One glutamate gives this binding site its character. It sits on an edge strand of the target, with a lysine just before it and a valine and an arginine just after, so a binder meets negative charge, positive charge and greasy surface within a few residues. The target is the single-stranded DNA-binding protein from Fodinicola, a member of a family that coats exposed single-stranded DNA. The binder is a minibinder of 91 residues.

Target sequence: MTSEPLVTMTGWLATVPVIKEVRNGQVVCNFTLASTPRRYDREIQAWRDEETLFLRITCWQQMAKNVAASITKGDPIVVHGKFSIRRYEKDGQQRVSNEISAFSVGPNLEFGQAVFTRISTAPAPAQPLREAEVMAEMQETPLAA

Starting binder sequence: GGYVKKAVLFFTDKEGRRVRVEVTKKVVMIERLDLPPDSDDPVRYRIRPNKDGIDKEAFKDVIKDRLPSASDKEAEEIWQKAKKAYEELLQ

Predicted structure:
């Protein structure tokens, strides 16, 4: 049993969602959330912004596809999921990544409106869709100028 | 059969790693071509263009992840070629 805490965070997408596929068919979506907490400071009797947290958000499978189709860089959202801290090395330097493995992601309606489109009730097309068939074009760029 | 128009570009870094970049009006796909059959690494990345086109930083981050020997300048040059291809598809 893991002891990783469950958290709910609000913030804004700092990056465009990127979908990854691995050989076993698993689909993952990653993006960075920027969240700036506020705290009431009793000594000055005013709200004070804390340092901005940058969190790497990971979404899986159908939610990954829904997220990538629904939100993008600059959008305000709410994320609920499992928080963890990952240490890693890049360019010879130690780095820290604050991460959330998301269970739920939604638009933050404090800042706007949203239109919801159901996915689970969409029937199979009555006729085959021919929207995305590949036209194979070989691009040759011998003159890179 | 019917086809959706796309552009396909290939890039190789100095270590011999290869990527295929496919650009359509709706999605940019970046695929590493030389991964071992049993690799756990991602085989494909997808980025949806937004109102400003193909996001440069997201695209470059994927390129540098897939071609680790590519410099920031080289990643930007790859992005410029993908951007040009995307813009031609919109015409």
């Amino acid at each position: 049993m893991t002891s990783e805490p469950l958290v709910t965070m609000t913030g804004w997408l700092a990056t465009v969602p990127v979908i990854k596929e691995v050989r076993n068919g698993q689909v993952v979506c990653n993006f960075t959330l920027a969240s700036t907490p506020r705290r009431y400071d009793r000594e000055i009797q005013a709200w004070r912004d804390e340092e901005t947290l940058f969190l790497r958000i990971t979404c899986w499978q159908q939610m990954a596809k829904n997220v990538a189709a629904s939100i993008t860089k600059g959008d305000p959202i709410v994320v609920h999921g499992k928080f963890s801290i990952r240490r890693y090395e890049k360019d010879g330097q130690q780095r820290v990544s604050n991460e959330i493995s998301a269970f739920s992601v939604g638009p933050n309606l404090e800042f706007g409106q949203a239109v919801f489109t159901r996915i689970s009730t969409a029937p199979a097309p009555a006729q085959p869709l021919r929207e995305a068939e590949v036209m194979a074009e070989m691009q040759e760029t011998p003159l890179a100028a | 059969g019917g086809y959706v128009k796309k552009a396909v570009l290939f890039f190789t870094d100095k270590e011999g790693r290869r990527v295929r970049v496919e650009v359509t009006k709706k999605v940019v796909m970046i695929e590493r071509l030389d991964l071992p059959p049993d690799s756990d690494d991602p085989v494909r990345y997808r980025i949806r263009p937004n109102k400003d086109g193909i996001d440069k930083e997201a695209f470059k981050d994927v390129i540098k992840d897939r071609l680790p020997s590519a410099s920031d300048k080289e990643a930007e040059e790859i992005w410029q070629k993908a951007k040009k291809a995307y813009e031609e598809l919109l015409q």

The glutamate is the target's E21. In the starting model, the binder's strand from V43 to I47 lies along the target's strand from V18 to R23, and the two backbones hydrogen-bond. Binder loops reach R23, the helix around A68, and a late stretch of the target near V134. Each round mutates the parent sequence, the best design so far. Structures and outcomes alike are computed: every change in binding below is a prediction, and none has been measured.

## Round 1: Y3M, I47L and R48E

Three binder positions change together. Y3, in a loop, rests against the target's V134. I47, on the pairing strand, covers V18. R48, just beyond that strand, has slight contact with A68 and A69.

The predicted effect is strongly negative, and the parent sequence stays as it was. The model finds no placement of this variant it can trust, so there are no new contacts to read. Nor can the loss be assigned to any one of the three mutations.

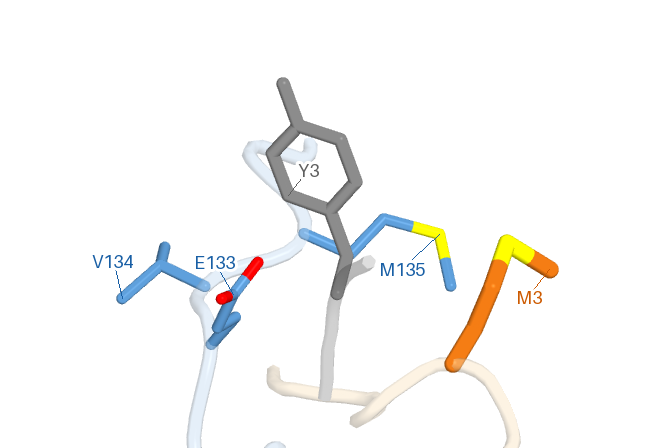
Close-up of Y3M, with the old side chain in gray, the new one in orange and the target's E133, V134 and M135 in blue, the variant laid onto the earlier design's pose. Dashes in these pictures mark polar contacts in a single prediction; the text goes by what most predictions agree on, which may be fewer bonds.

## Round 2: S39M

S39 sits in the binder loop leading into the pairing strand, where it grazes the target's R23. The mutation swaps a small polar side chain for a long, nonpolar one.

S39M is predicted to be highly deleterious, and it is not carried forward. Again no reliable pose emerges. One possible reason is size: methionine is much bulkier than serine, and the loop may have little room for it.

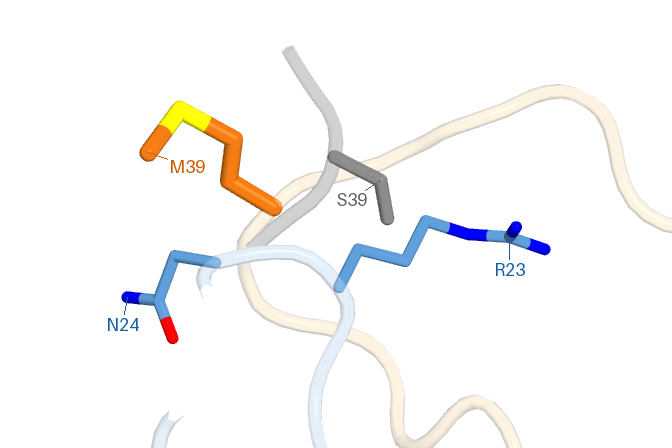
Close-up of S39M near the target's R23 and N24.

## Round 3: S39Y

The same serine, with the same slight contact to R23, now becomes tyrosine, which is large like methionine but aromatic and able to hydrogen-bond.

This mutation, too, is expected to reduce affinity sharply, so S39 remains. The model again offers no dependable pose. Both replacements are far larger than serine, which fits the idea that bulk is the difficulty here, though without contacts this is only an inference.

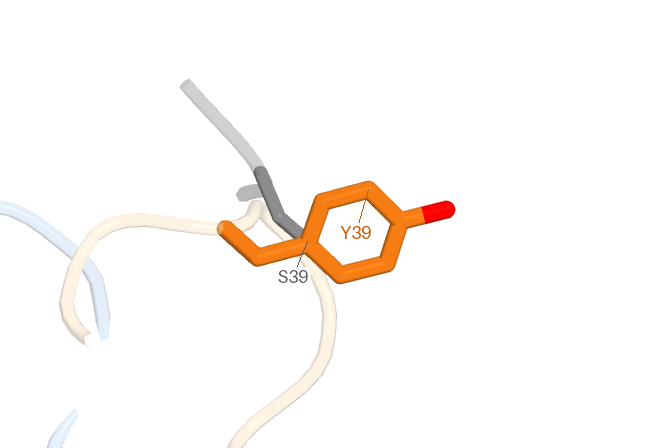
Close-up of S39Y, with no target residue close enough to be drawn.

## Round 4: R48Y

R48 returns, this time alone. The arginine has only slight contact with the target's A68 and A69, two small nonpolar residues, and tyrosine replaces its charge with an aromatic ring.

R48Y is predicted to strengthen binding, and it joins the parent sequence. The pose shifts, and Y48 now lies firmly against A68. An aromatic side chain probably suits this nonpolar patch better than a charged one.

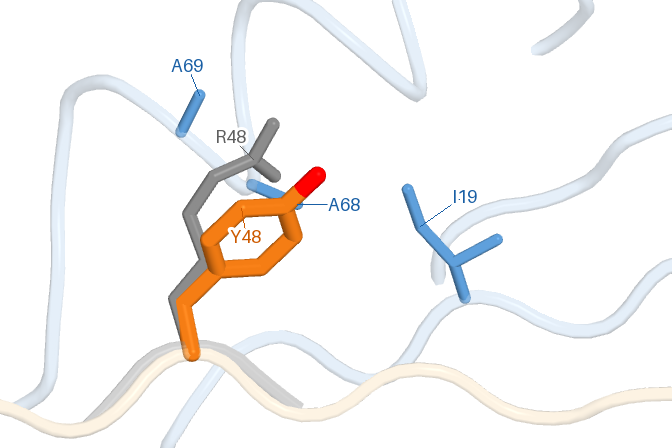
Close-up of R48Y with the target's I19, A68 and A69, the old binder laid onto the new pose.

## Round 5: A7T, D40S and V43K

A7, on the binder's first strand, has no steady contact with the target. D40, in the loop before the pairing strand, grazes V22. V43 opens that strand: its backbone bonds with that of E21, and its side chain covers V22 and R23.

Together the three are predicted to weaken binding greatly, and the parent sequence is kept. No trustworthy pose results. V43K puts a positive charge beside the positive R23, a plausible source of trouble, but the round does not separate it from the other two mutations.

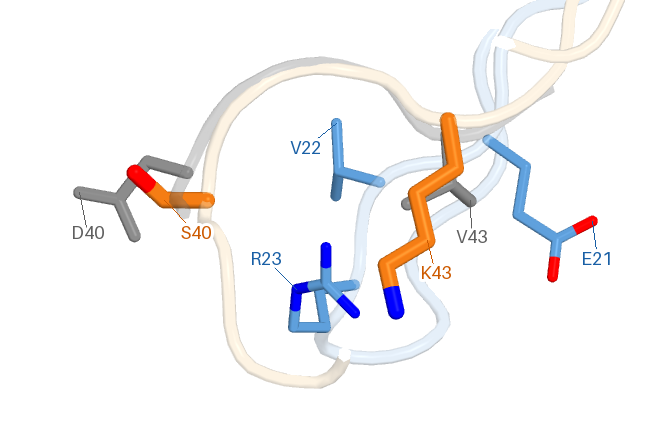
Close-up of V43K and D40S near the target's E21, V22 and R23, the variant laid onto the earlier design's pose.

## Round 6: R46Y

R46 lies in the middle of the pairing strand, its backbone bonded to that of the target's I19. In the starting model it also forms a salt bridge with E21, but the current parent sequence no longer shows one.

The modelled interaction gets stronger, and R46Y is carried forward. Y46 keeps the backbone pairing, covers I19 and adds a hydrogen bond to E21. Tyrosine is both aromatic and polar, which may let it serve a nonpolar and an acidic neighbor at once. The pose also shifts, and K6 now lies against E133.

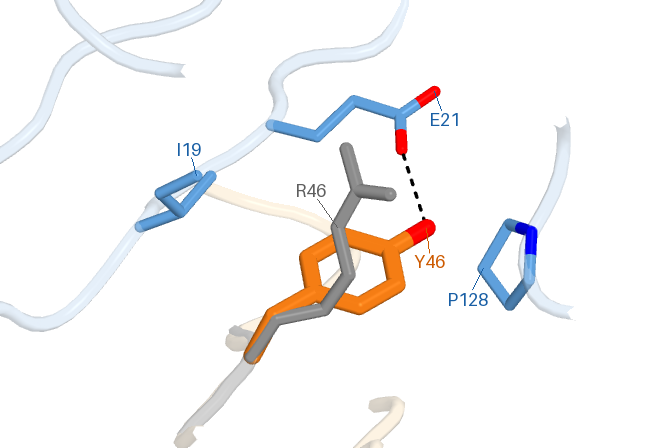
Close-up of R46Y with the target's I19, E21 and P128, the old binder laid onto the new pose.

## Round 7: K6Y, R44Y and Y48V

K6, in a binder loop, lies against E133 and pairs its backbone with that of V134. R44, on the pairing strand, bonds to E21 through its backbone and forms a salt bridge with it. Y48 covers A68.

The predicted effect is strongly negative, and all three mutations are dropped. Y6 gains contact with A132 and V134, and its backbone pairing moves to M135. V48 still reaches A68. Y44 keeps the backbone bond but loses the salt bridge, since tyrosine lacks arginine's positive charge. That loss may contribute, though the mutations are not tested apart here.

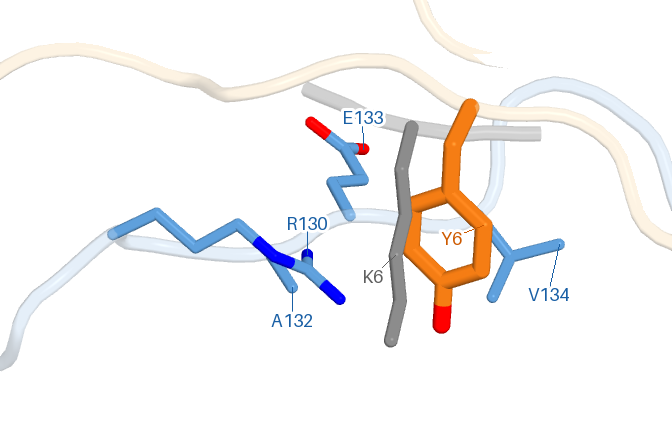
Close-up of K6Y with the target's R130, A132, E133 and V134.

## Round 8: Y3E and A58D

In the current pose Y3 rests against the target's A132. A58, on the binder's first helix, grazes V16 and V18. Both positions receive an acidic side chain.

The pair is expected to reduce affinity by a wide margin, and neither mutation is kept. The model cannot place the variant with confidence. Negative charge is a poor match for the nonpolar residues that both positions face, but which mutation does more harm is unknown.

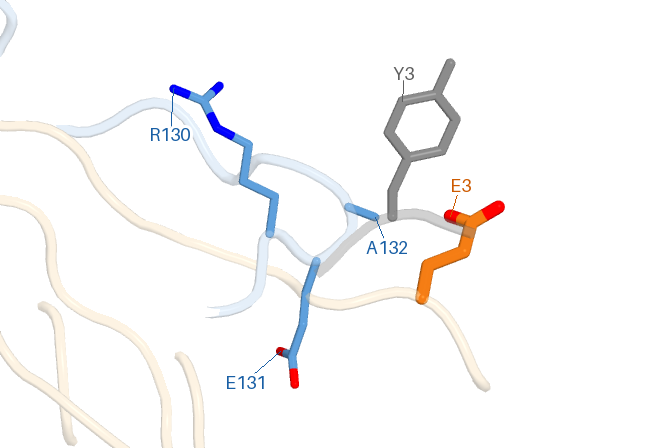
Close-up of Y3E near the target's R130, E131 and A132, the variant laid onto the earlier design's pose.

## Round 9: E77A and E88K

Both glutamates lie on the binder's second helix, and neither has a steady contact with the target. One loses its charge; the other reverses it.

The change is predicted to be neutral, and the parent sequence stands. A77 and K88 do not touch the target steadily either, which fits a helix that takes little direct part in the interface.

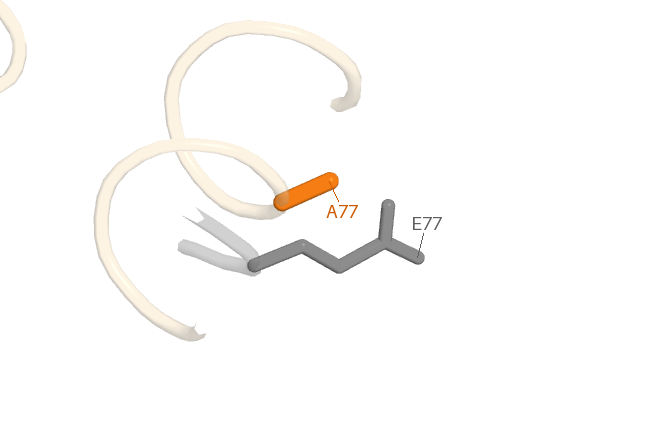
Close-up of E77A, with no target residue close enough to be drawn.

## Round 10: Y3M, L35I and R44Q

Y3 covers A132. L35, in a loop, makes a hydrogen bond to R23 through its backbone. R44 has both its backbone bond and its salt bridge with E21.

This combination is predicted to be severely deleterious and is set aside. M3 loses steady contact, I35 merely grazes R23, and Q44 retains only the backbone bond. Glutamine is polar but uncharged, so it cannot replace the salt bridge. Three contacts weaken at once, and their shares cannot be told apart.

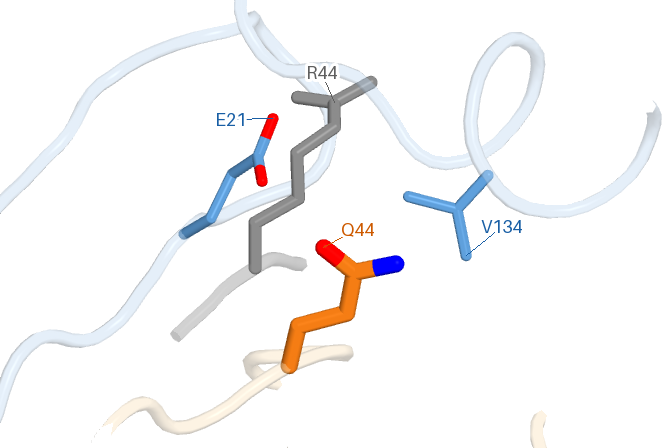
Close-up of R44Q with the target's E21 and V134.

## Round 11: P36Y

P36 neighbors L35 in the same loop, and its backbone also hydrogen-bonds to the target's R23. A compact, rigid residue gives way to a large aromatic one.

P36Y is predicted to weaken binding, and the proline stays. Y36 has no steady contact with the target. The lost bond to R23 is the likely reason, perhaps because the bulkier side chain disturbs the loop.

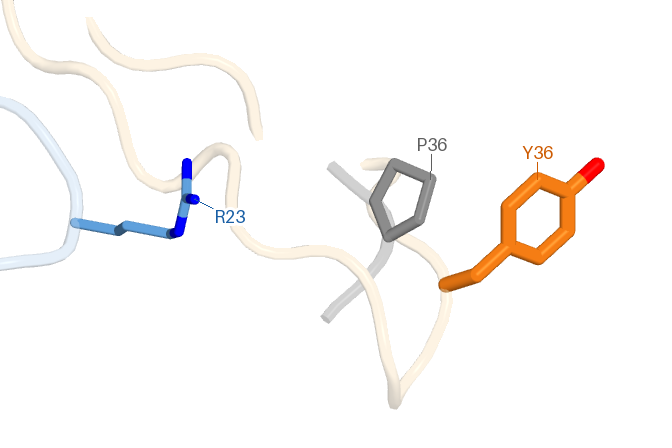
Close-up of P36Y with the target's R23.

## Round 12: K5N and K6D

K5 grazes V134. Beside it, K6 lies against E133 and pairs its backbone with that of V134. The mutations remove one positive charge and reverse the other.

Despite these contacts, the predicted effect is neutral, and the parent sequence is unchanged. The pose shifts, and neither N5 nor D6 touches the target steadily. The interface seems able to do without what the two lysines contribute here, although the paired test could hide opposing effects.

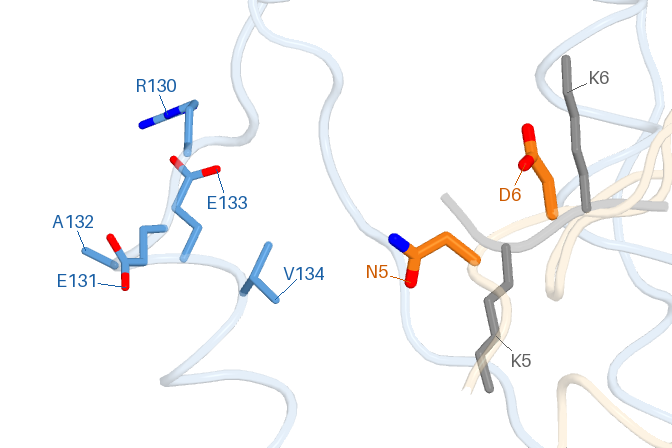
Close-up of K6D and K5N with the target's R130, E131, A132, E133 and V134.

## Round 13: F10Y, T12S and P37E

F10, on the binder's first strand, lies against M138 and Q139 in the target's late stretch. T12, on the same strand, grazes T141. P37, in the loop after P36, hydrogen-bonds to R23 through its backbone.

Together these mutations are predicted to be beneficial, and all three are carried forward. Y10 now covers Q139 alone, S12 grazes P142, and E37 keeps the backbone bond. Y48 also gains contact with I19. A negative charge beside R23 is chemically sensible, but nothing here isolates P37E from its companions.

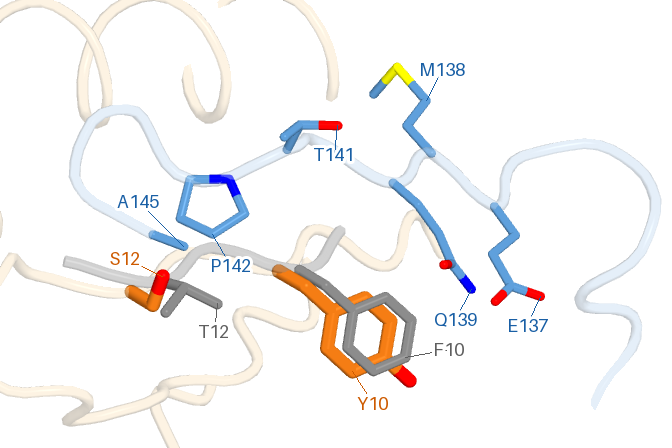
Close-up of F10Y and T12S with the target's E137, M138, Q139, T141, P142 and A145.

## Round 14: K6W and A58Y

K6 now forms a salt bridge with E133 as well as lying against it. A58 still grazes V16 and V18. Both positions receive large aromatic side chains.

The modelled interaction gets much weaker, and the mutations are rejected. Y58 does gain contacts: it covers V16 and V18 and hydrogen-bonds to the backbone of I19. But the pose shifts, W6 only grazes V134, N50 loses T72, and D55 loses both V16 and its salt bridge with K73. Added bulk may be what displaces these neighbors, though the two mutations are not separated.

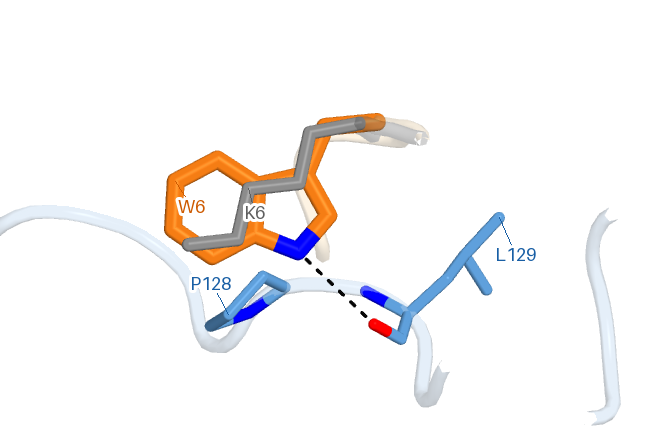
Close-up of K6W with the target's P128 and L129, the old binder laid onto the new pose.

## Round 15: D13Q

D13 lies near the end of the binder's first strand and has no steady contact with the target. Glutamine removes its negative charge while staying polar.

D13Q is predicted to be neutral, so the aspartate remains. Q13 comes to rest against L143, while Y10 lets go of Q139. One contact is gained and another lost, which may be why little changes.

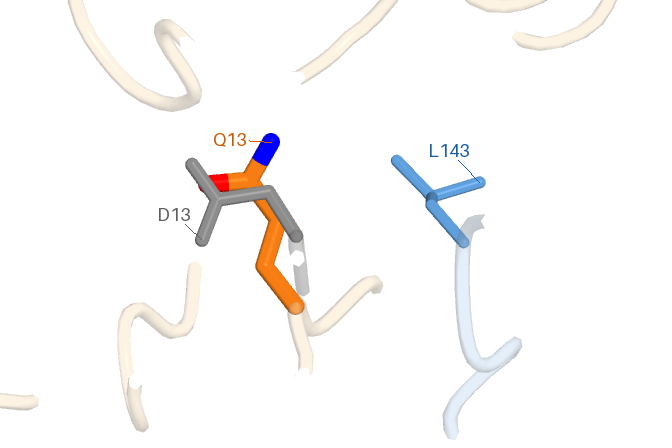
Close-up of D13Q with the target's L143.

## Round 16: R44M

R44 is now tested by itself. It bonds to E21 through its backbone, lies against it and forms a salt bridge with it. Methionine is long but carries no charge.

R44M is expected to reduce affinity, and arginine is retained. M44 keeps only the backbone bond, and Y48 loses its contact with I19. The missing positive charge opposite E21 is the simplest explanation.

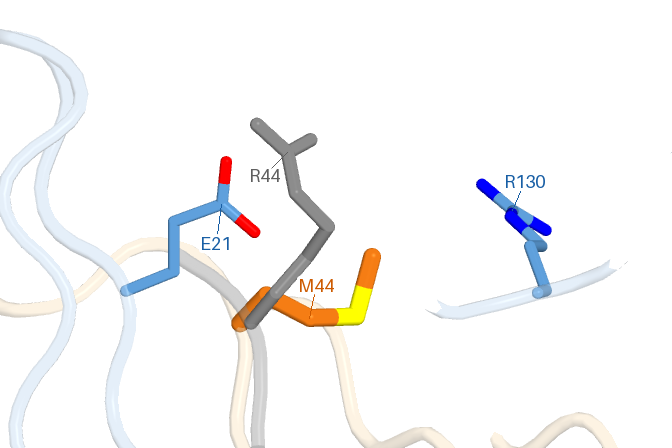
Close-up of R44M with the target's E21 and R130.

## Round 17: V8A and L9F

V8, on the binder's first strand, grazes E137, M138 and Q139. L9, next to it, has no steady contact with the target. One side chain shrinks and the other becomes aromatic.

No real change in binding is predicted, and the parent sequence is kept. Neither new residue touches the target steadily. The pose shifts, K6 loses E133, and Y10 loses Q139. That the prediction holds level suggests these outlying contacts matter little.

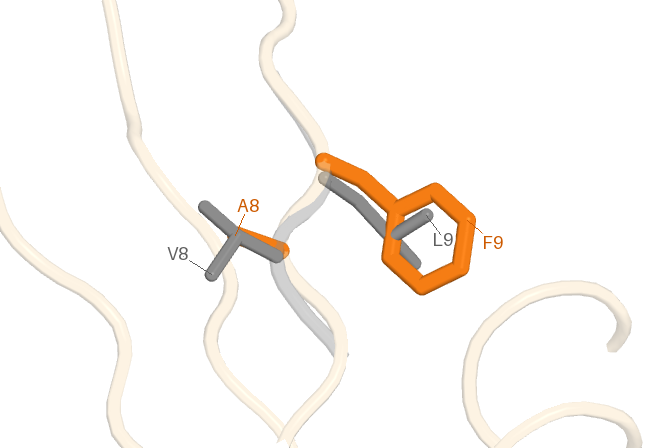
Close-up of V8A and L9F, the old binder laid onto the new pose, with no target residue close enough to be drawn.

## Round 18: V43Y and Y48M

V43 pairs its backbone with that of E21 and covers V22 and R23. Y48 lies against I19 and A68. The first position gains an aromatic ring as the second gives one up.

The pair is predicted to strengthen binding, and both mutations enter the parent sequence. Y43 keeps the backbone pairing and covers E21 as well as V22 and R23, as a larger side chain plausibly can. M48 keeps A68 but not I19. K6 and Y10 lose their contacts with E133 and Q139. The gain belongs to the pair, since neither mutation is tested alone.

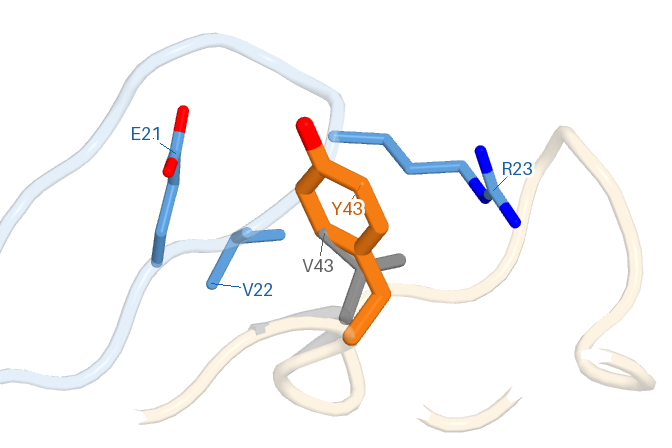
Close-up of V43Y with the target's E21, V22 and R23, the old binder laid onto the new pose.

## Round 19: R44Q

In the new pose, R44 shows only its backbone bond to E21, with no salt bridge. Glutamine, tried earlier in company, is now tried alone.

R44Q is predicted to be deleterious, and R44 stays. Q44 keeps the same backbone bond. The pose shifts, I47 gains V18, and Y46 no longer covers E21. Arginine's positive charge may still favor the acidic E21 without a modelled salt bridge, but the contacts do not prove it.

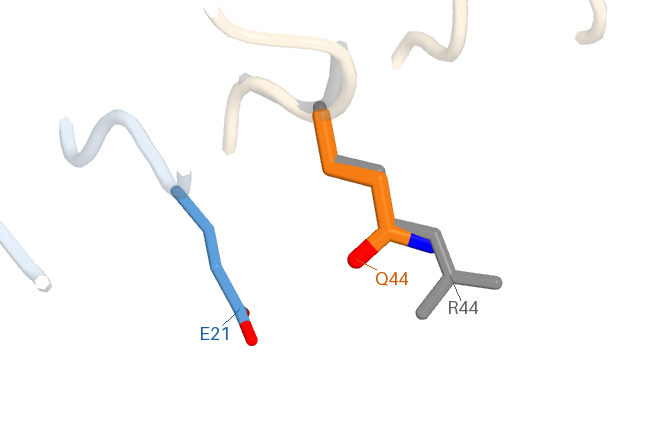
Close-up of R44Q with the target's E21, the old binder laid onto the new pose.

## The final design

The best design is the parent sequence that emerges from round 18. It differs from the start by F10Y, T12S, P37E, V43Y, R46Y and R48M, and its predicted binding is far stronger. The model places it with confidence.

Final binder sequence: GGYVKKAVLYFSDKEGRRVRVEVTKKVVMIERLDLPEDSDDPYRYYIMPNKDGIDKEAFKDVIKDRLPSASDKEAEEIWQKAKKAYEELLQ

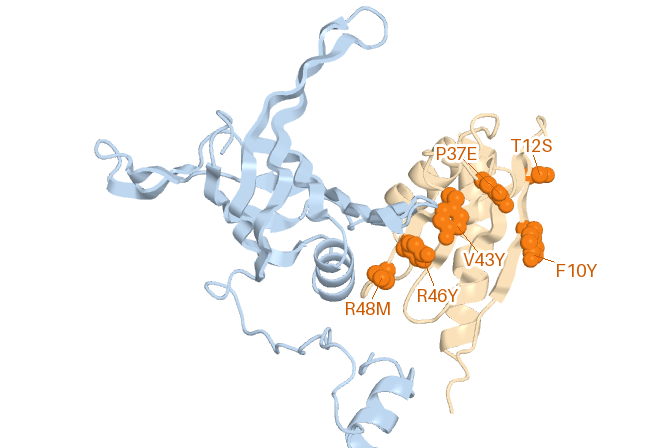
The whole final complex, with the target in pale blue, the binder in pale orange and the side chains that differ from the start as orange spheres.

## What this target asks of a binder

The predictions favor a binder strand that pairs with the target's edge strand, from I19 to E21, and carries side chains matched to each neighbor. Position 46 favors tyrosine, which covers I19 and hydrogen-bonds to E21. Position 44 favors arginine: methionine and glutamine each do worse alone, and the combinations that replace it also fail. Position 43 appears to favor a broad aromatic side chain over V22 and R23, although V43Y arrives together with Y48M.

Position 48 favors an uncharged side chain against A68. Tyrosine improves on arginine there, and methionine works in the final pairing, while the failures with glutamate and valine come in combinations. In the loop, P36 is best left alone to hold R23, and S39 is best kept small. D55 keeps its salt bridge with K73 in the final model.

What to avoid is bulk at S39 and the loss of positive charge at R44. Acidic or bulky replacements at A58 are also risky, though they are tested only alongside other mutations. Contacts with the target's late stretch, around E133 and Q139, look less important, since several can vanish with little predicted cost.